# Designing a minibinder against a bacterial DUF4145 protein

The starting design is a 91-residue helical minibinder that lays its helices 1 and 3 against a largely helical site on the target, a bacterial DUF4145 domain-containing protein.

Target sequence: MYFDVSAVYPRTPAPAEIPEGVAEISPKFVEILNQSLAAESHNLDQIVGIGLRKALEFLIKDYCITKFAEKADDVRSQMLGACIKNFVADQNIQSCAKRAAWLGNDETHYSRAWTAHDITDLKVLIGLTQNWIANEVLTAKYLAEMPEKPPGRT

Starting design: GRRRRRRRRRLWRLYQALLEEFREVRELAARGEGDEFRREAKRLFRNLEEFKKYLKDDDDDYGDEIYYIFIEAMERIIRKTIRKFKKKRRR

A model of the two together, with the target as the first chain:
Amino acid sequence: MYFDVSAVYPRTPAPAEIPEGVAEISPKFVEILNQSLAAESHNLDQIVGIGLRKALEFLIKDYCITKFAEKADDVRSQMLGACIKNFVADQNIQSCAKRAAWLGNDETHYSRAWTAHDITDLKVLIGLTQNWIANEVLTAKYLAEMPEKPPGRT
Amino acid sequence: GRRRRRRRRRLWRLYQALLEEFREVRELAARGEGDEFRREAKRLFRNLEEFKKYLKDDDDDYGDEIYYIFIEAMERIIRKTIRKFKKKRRR
Repeated sequence: MYFDVSAVYPRTPAPAEIPEGVAEISPKFVEILNQSLAAESHNLDQIVGIGLRKALEFLIKDYCITKFAEKADDVRSQMLGACIKNFVADQNIQSCAKRAAWLGNDETHYSRAWTAHDITDLKVLIGLTQNWIANEVLTAKYLAEMPEKPPGRT
Repeated sequence: GRRRRRRRRRLWRLYQALLEEFREVRELAARGEGDEFRREAKRLFRNLEEFKKYLKDDDDDYGDEIYYIFIEAMERIIRKTIRKFKKKRRR
């Protein structure tokens, strides 16, 4: 089954910037992000912050599971920061995801309300994280379709 | 398939309607319209609880988990606002 929620159910102008490769890795990320952006369009910053933090968590954990399917239970049970440290090797993905995780840390916002600046910055970092993941997926596709010829095999 | 997609579209429409209603109730509170706020907050609580009845605890519908989280956050915020209005009336 290959259902892609974002492809089947446009609710607001669909976020055209969510790459197909990312949507395949984490359909839940797309759905949670859309629910969060709907709350943002209603100026509900506290609701938006909760949603964006969860969206990041699903994006990263689902990405990690594509890389380490045999460790899916370990990935699901670990805190987001630990998942990033233990399972994300790509430095660009790790750097963006780590900063997004710091900004969206549940303890930071347990007592302190989400601000508009927090929301804006988290959206940027989530966007960078997903774009680096998409770049990895697209690069792998083209390298597989256009392999180098090994020496002595022509 | 088609039944699950129709259900998701229905939940999405209801969710957006609840977001708008939540925004309006919060604006009533911000303007200090205590009587209207209390009436509309009660209506909103009924609608939020009704929406939760449509949510499933099913791993294939992780979107339901996020809806539940959003709905309960709205209820928590409104309850806090109601308590603030009760403290003001005691003066």

Helix 1 runs across target Asn34, Gln35, Ala38, Ala39, His42 and Leu44. Helix 3 meets target Lys28, Ile32, Gln35, Ile47, Gly51 and Lys54. All structures and effects on binding here are computed predictions, not measurements.

Each trial alters the working design, meaning the best one so far. Changes always refer to binder positions.

## Helix 1 beside target Gln35

Q: Trial 1 makes Y15F in helix 1. What does removing the hydroxyl do?

A: Predicted binding is about the same, and Tyr15 stays. Tyrosine packs on target Gln35 and hydrogen-bonds to its backbone, while phenylalanine keeps only the packing. Binder Glu20 gains a salt bridge to target Arg11, but binder Arg23 leaves target His42 and nears that same positive charge. The hydrogen bond may be dispensable, or these shifts may offset its loss.

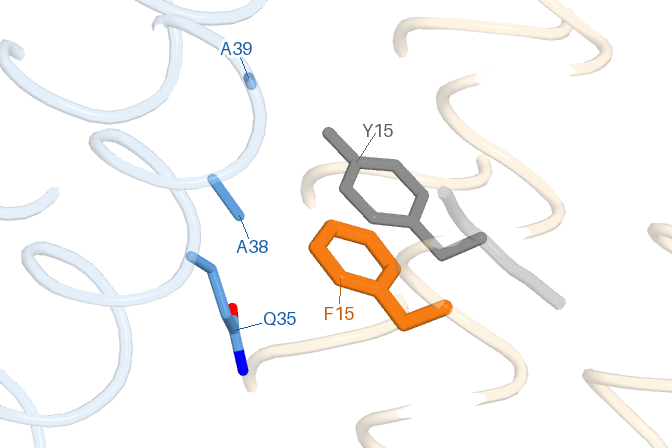
Y15F near target Gln35, Ala38 and Ala39, with the old side chain gray, the new one orange and target residues blue. Dashes in these pictures mark polar contacts in a single prediction; only those that persist from model to model count as bonds in the text.

Q: Trial 2 tries W12V, a turn earlier. How does valine compare?

A: Computed binding goes down, so Trp12 is kept. Its broad ring covers target Asn34, Gln35 and Ala38. Valine makes no lasting contact, probably because it is too short to reach them.

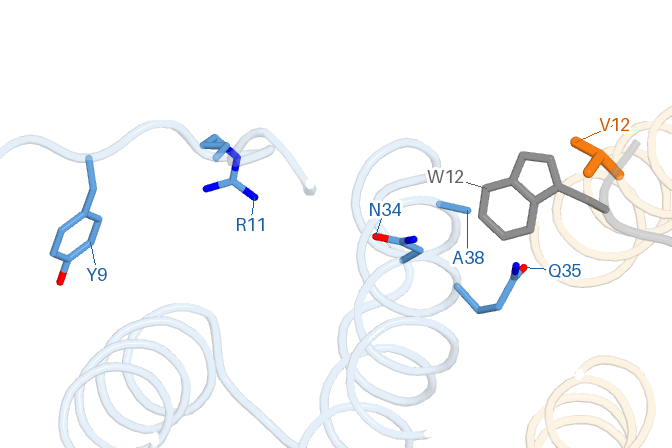
W12V with target Asn34, Gln35 and Ala38.

## The middle of the interface

Q: What happens in trial 3, with F70K in helix 3?

A: The change is predicted to impair binding severely and is dropped. Phe70 lies against target Gln35, Ile47 and Gly51, whereas the lysine variant cannot be placed reliably. A flat ring can approach glycine closely, and lysine likely gives up that fit while bringing charge into a greasy spot.

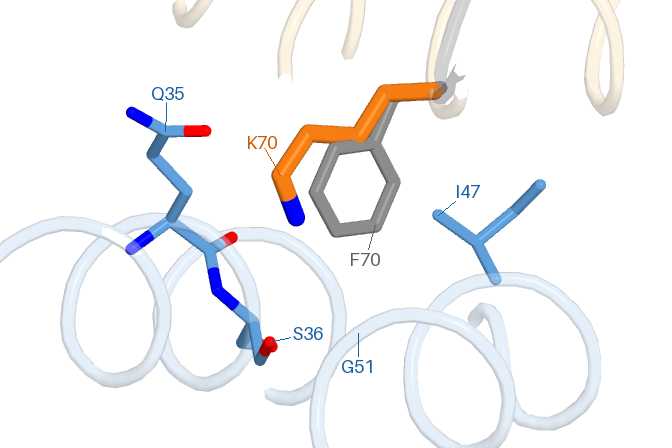
F70K overlaid on the earlier pose, with target Gln35, Ser36, Ile47 and Gly51.

Q: Trial 4 makes M74Y, one turn further along. What follows?

A: Predicted binding is much weaker, and Met74 remains. Methionine only grazes target Ile47, yet with tyrosine the binder's placement becomes uncertain. So light a contact does not explain the size of the loss, though a rigid ring may fit poorly here.

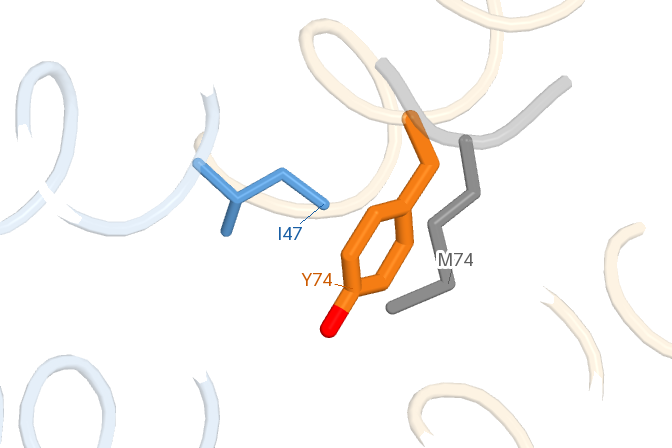
M74Y beside target Ile47.

Q: Trial 5 puts L19Y into helix 1. What is the effect?

A: Computed binding falls sharply, and the change is discarded. Leu19 nestles against target Ala38, Ala39 and His42, while the tyrosine variant has no dependable binding position. The space over the alanines may be too shallow for a ring.

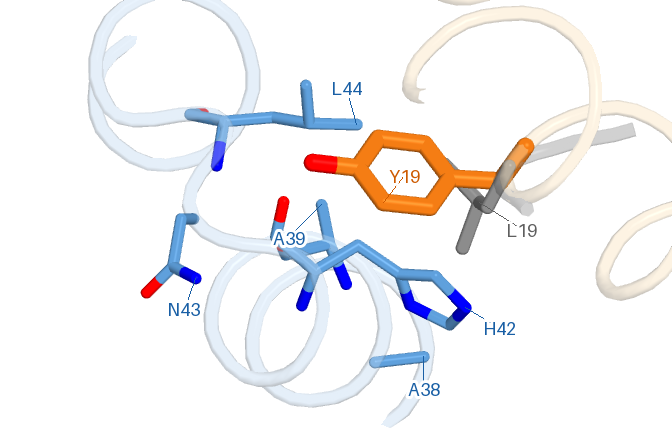
L19Y overlaid on the earlier pose, with target Ala38, Ala39, His42 and Leu44.

Q: How does R4D/L19F, both in helix 1, fare in trial 6?

A: It scores far below the working design in predicted binding, and neither change is kept. Arg4 has no regular target contact, Leu19 sits on the alanine patch, and the double variant yields no trustworthy complex. Crowding at position 19 would agree with trial 5, but the charge reversal could also contribute.

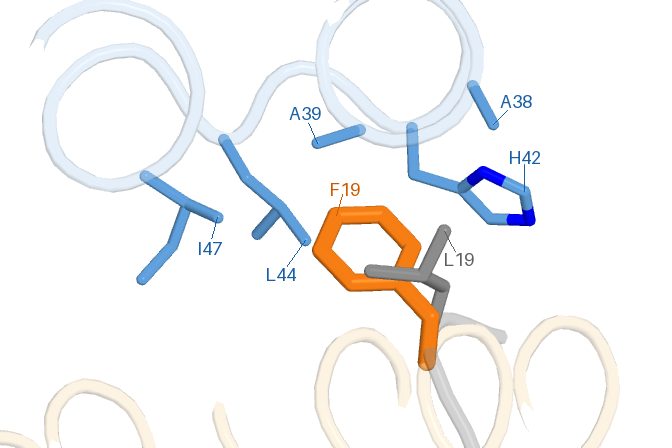
L19F overlaid on the earlier pose, with target Ala38, Ala39, His42, Leu44 and Ile47.

## Helix 3 around target Gln35

Q: Trial 7 introduces Y67T. What does a small polar residue do here?

A: It is predicted to improve binding, and Thr67 enters the working design. Tyrosine packs on target Gln35, whereas threonine hydrogen-bonds to it. Binder Met74 now packs on target Ile47, although binder Glu20 and Arg23 stop packing on target His42. A short hydroxyl-bearing side chain may suit the glutamine's amide and let the helix settle closer.

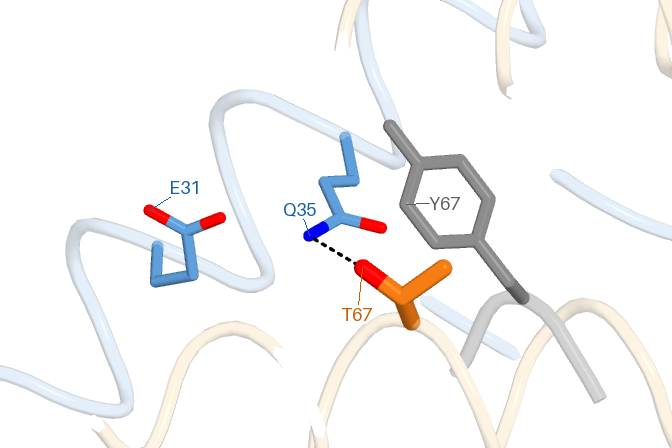
Y67T with target Glu31 and Gln35.

Q: Trial 8 repeats F70K, now with Thr67 present. What is the result?

A: Predicted binding is again much weaker, and Phe70 stays. The ring now touches target Ile32 and Ser36 as well as Gln35, Ile47 and Gly51. With lysine the binding position is once more unresolved, suggesting that the new hydrogen bond cannot substitute for this packing.

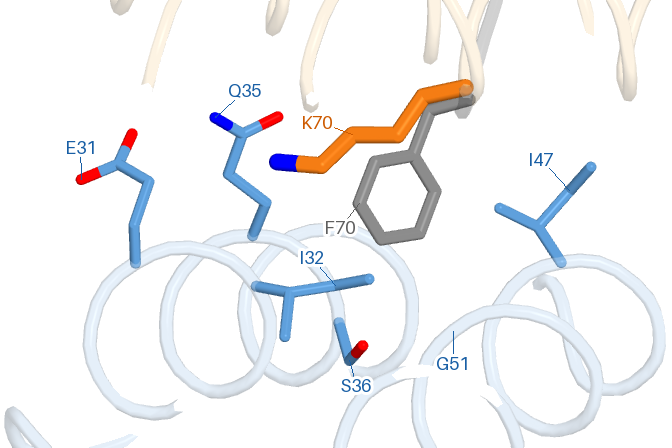
F70K overlaid on the earlier pose, with target Ile32, Gln35, Ser36, Ile47 and Gly51.

Q: What does I66T do in trial 9?

A: Computed binding goes up, and Thr66 is carried forward. Isoleucine packs on target Glu31, Ile32, Gln35 and Phe58. Threonine loses Phe58, keeps Glu31 and Ile32, adds Lys28 and hydrogen-bonds to Gln35. Binder Glu65 also comes to rest on target Lys28. Threonine plausibly suits this mixed surface by offering both a methyl group and a hydroxyl.

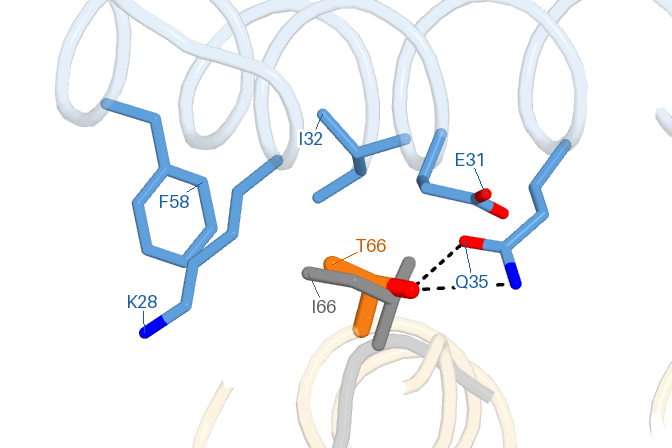
I66T among target Lys28, Glu31, Ile32, Gln35 and Phe58.

## Along helices 1 and 3

Q: Trial 10 makes K88R near the end of helix 3. Does it matter?

A: Predicted binding hardly moves, so Lys88 is retained. Both side chains are positive, and neither holds a contact with the target.

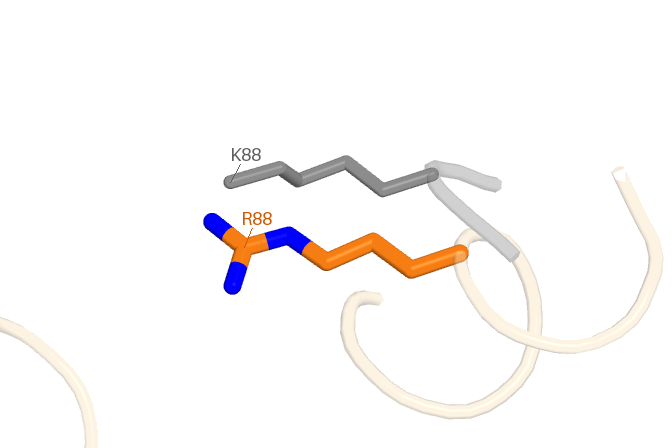
K88R, with no target residue close enough to draw.

Q: Trial 11 tests W12Y in helix 1. How does a different ring perform?

A: It is predicted to impair binding and is set aside. Trp12 here packs on target Gln35 and Ala38, but tyrosine reaches only Ala38. The salt bridge from binder Arg8 to target Glu31 also disappears. Together with valine's result, this suggests that tryptophan's breadth matters.

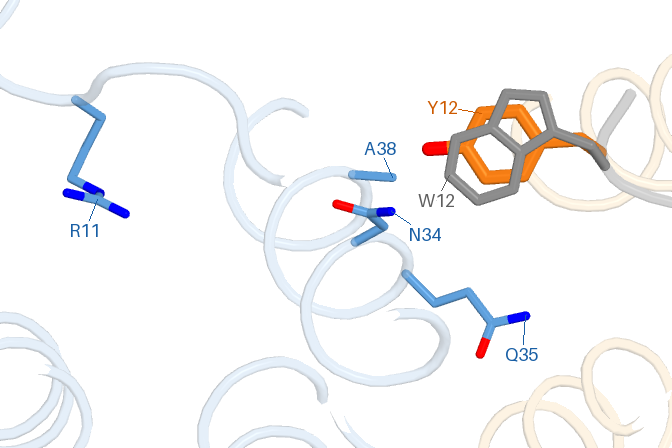
W12Y with target Asn34, Gln35 and Ala38.

Q: What comes of M74H in trial 12, back on helix 3?

A: Computed binding drops steeply, and Met74 is kept. Methionine packs on target Ile47, while the histidine variant finds no convincing placement. Histidine and tyrosine are both rigid rings with polar atoms, so this spot seems to prefer a flexible, nonpolar chain.

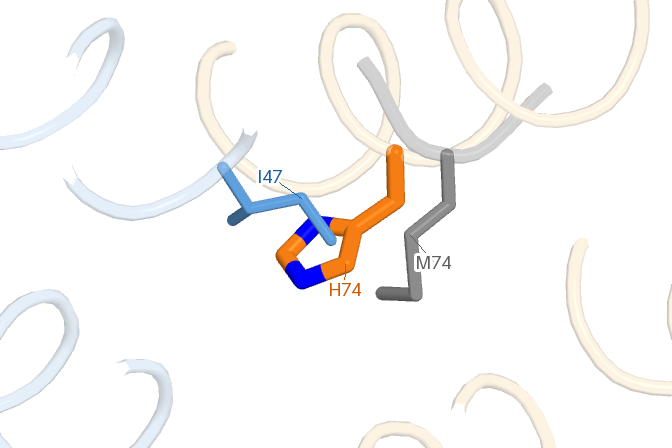
M74H beside target Ile47.

Q: Trial 13 combines F22V/Y62I, in helices 1 and 3 respectively. How does the pair do?

A: Predicted binding is stronger, and both changes join the working design. Phe22 packs on target Leu44 and Ile47, and valine keeps only Leu44. Tyr62 has no steady contact by now, whereas isoleucine packs on target Pro27, Lys28 and Glu31, presumably against their hydrocarbon parts. Binder Ile77 gains target Gln46, and binder Arg23 loses target Leu44. Neither change is tested alone, so the gain belongs to the pair.

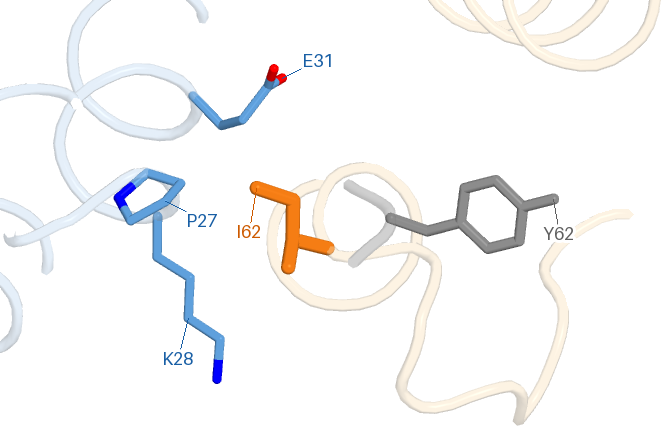
Y62I with target Pro27, Lys28 and Glu31.

## Helix 2

Q: Trial 14 reverses a charge with R43E. What happens?

A: Computed binding is essentially level, and Arg43 stays. Neither residue engages the target consistently, which probably explains the indifference.

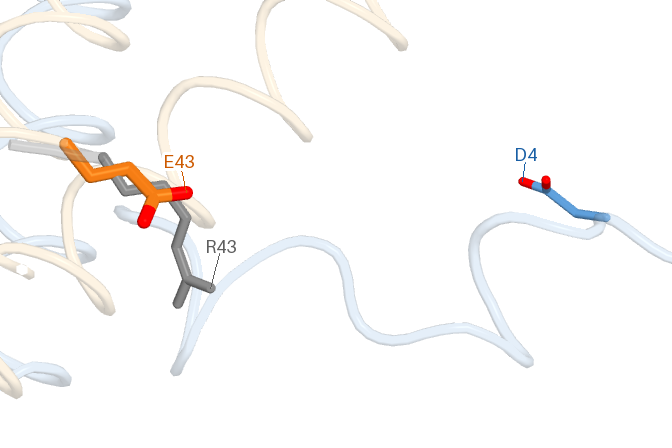
R43E near target Asp4.

Q: Trial 15 adds a charge with N47E. What is its effect?

A: The variant scores alongside the working design in predicted binding and is not adopted. Like asparagine, glutamate forms no lasting contact, although the start of the target chain is nearby.

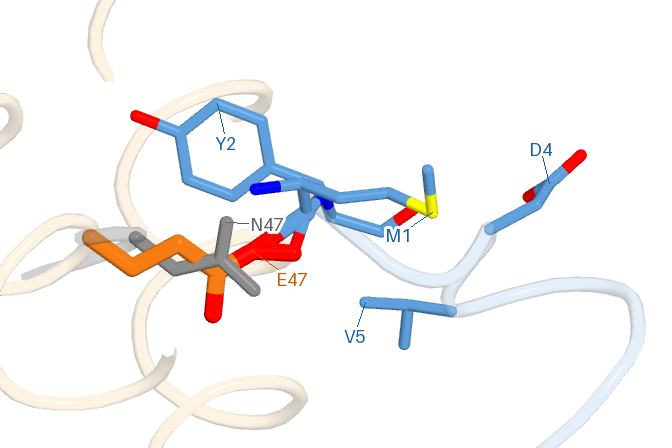
N47E near target Met1, Tyr2, Asp4 and Val5.

## The target-facing helices

Q: Trial 16 removes a helix 1 side chain with E20G. How does the design respond?

A: Predicted binding is little changed, and Glu20 remains. Glutamate hydrogen-bonds to target His42, which glycine merely brushes. The bond appears to add little, perhaps because water can satisfy both partners.

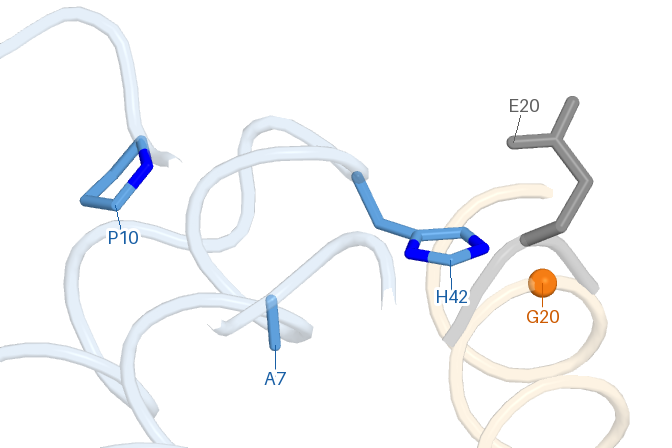
E20G with target Ala7, Pro10 and His42.

Q: Trial 17 places F70P in helix 3. What does proline do?

A: Computed binding goes far down, and the change is rejected. Phenylalanine's packing on target Ile32, Gln35, Ser36, Ile47 and Gly51 gives way to faint contact with target Ile50 and Lys54. The binder shifts, and its Ile62 leaves target Pro27, Lys28 and Glu31. New contacts, including a salt bridge from binder Asp64 to target Lys28, do not compensate. As with lysine, losing the ring is a likely cause, and proline may also distort the helix.

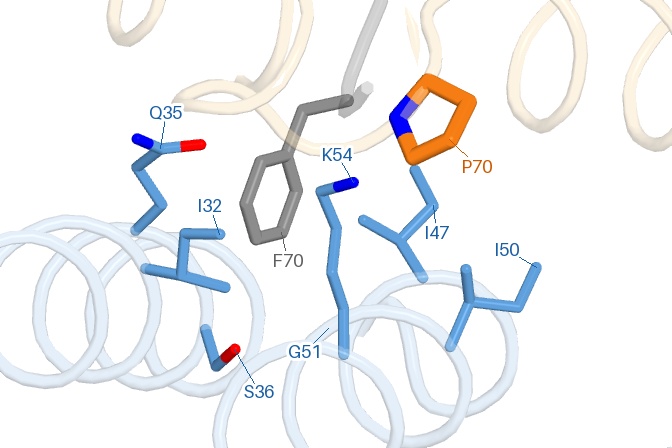
F70P with target Ile32, Gln35, Ile47, Ile50, Gly51 and Lys54.

Q: What does R9A, early in helix 1, do in trial 18?

A: Predicted binding holds steady, and Arg9 stays. Neither arginine nor alanine keeps in touch with the target.

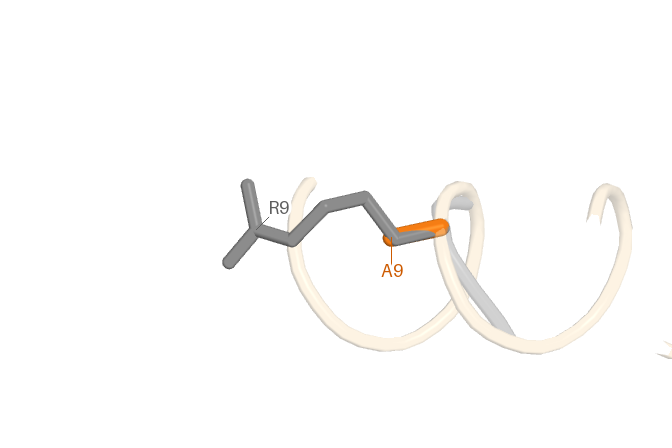
R9A, with no target residue close enough to draw.

## What this target wants from a binder

The best design comes from trial 13 and carries F22V/Y62I/I66T/Y67T. Its predicted binding is far stronger than the starting design's, and its interface is modelled with confidence.

Final design: GRRRRRRRRRLWRLYQALLEEVREVRELAARGEGDEFRREAKRLFRNLEEFKKYLKDDDDDIGDETTYIFIEAMERIIRKTIRKFKKKRRR

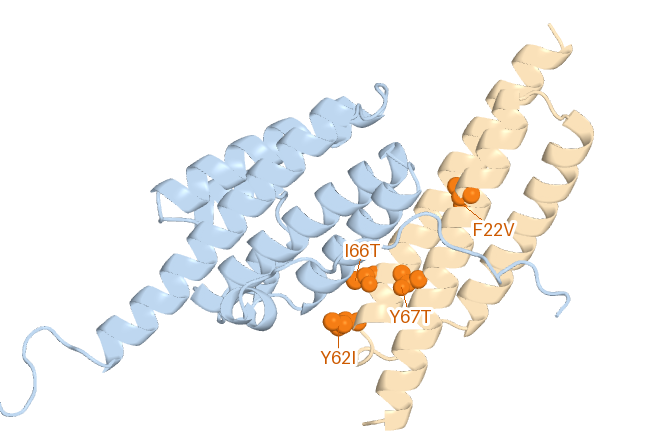
The final complex, with the target pale blue, the binder pale orange and side chains that differ from the start as orange spheres.

The predictions favor a closely fitted nonpolar core. Binder Phe70 supplies a flat ring over target Ile47 and Gly51, Met74 a flexible chain against target Ile47, Leu19 an aliphatic fit on target Ala38 and Ala39, and Trp12 a broad ring across target Asn34, Gln35 and Ala38.

Beside that core, they favor threonines at binder positions 66 and 67, both hydrogen-bonding to target Gln35. Branched nonpolar residues at binder positions 22 and 62 are favored as a pair, facing target Leu44 and the patch around target Pro27, respectively.

The predictions disfavor lysine or proline at binder position 70, polar rings at 74, aromatic bulk at 19 and smaller side chains at 12. They are largely indifferent to the changes tried at 9, 15, 20, 43, 47 and 88.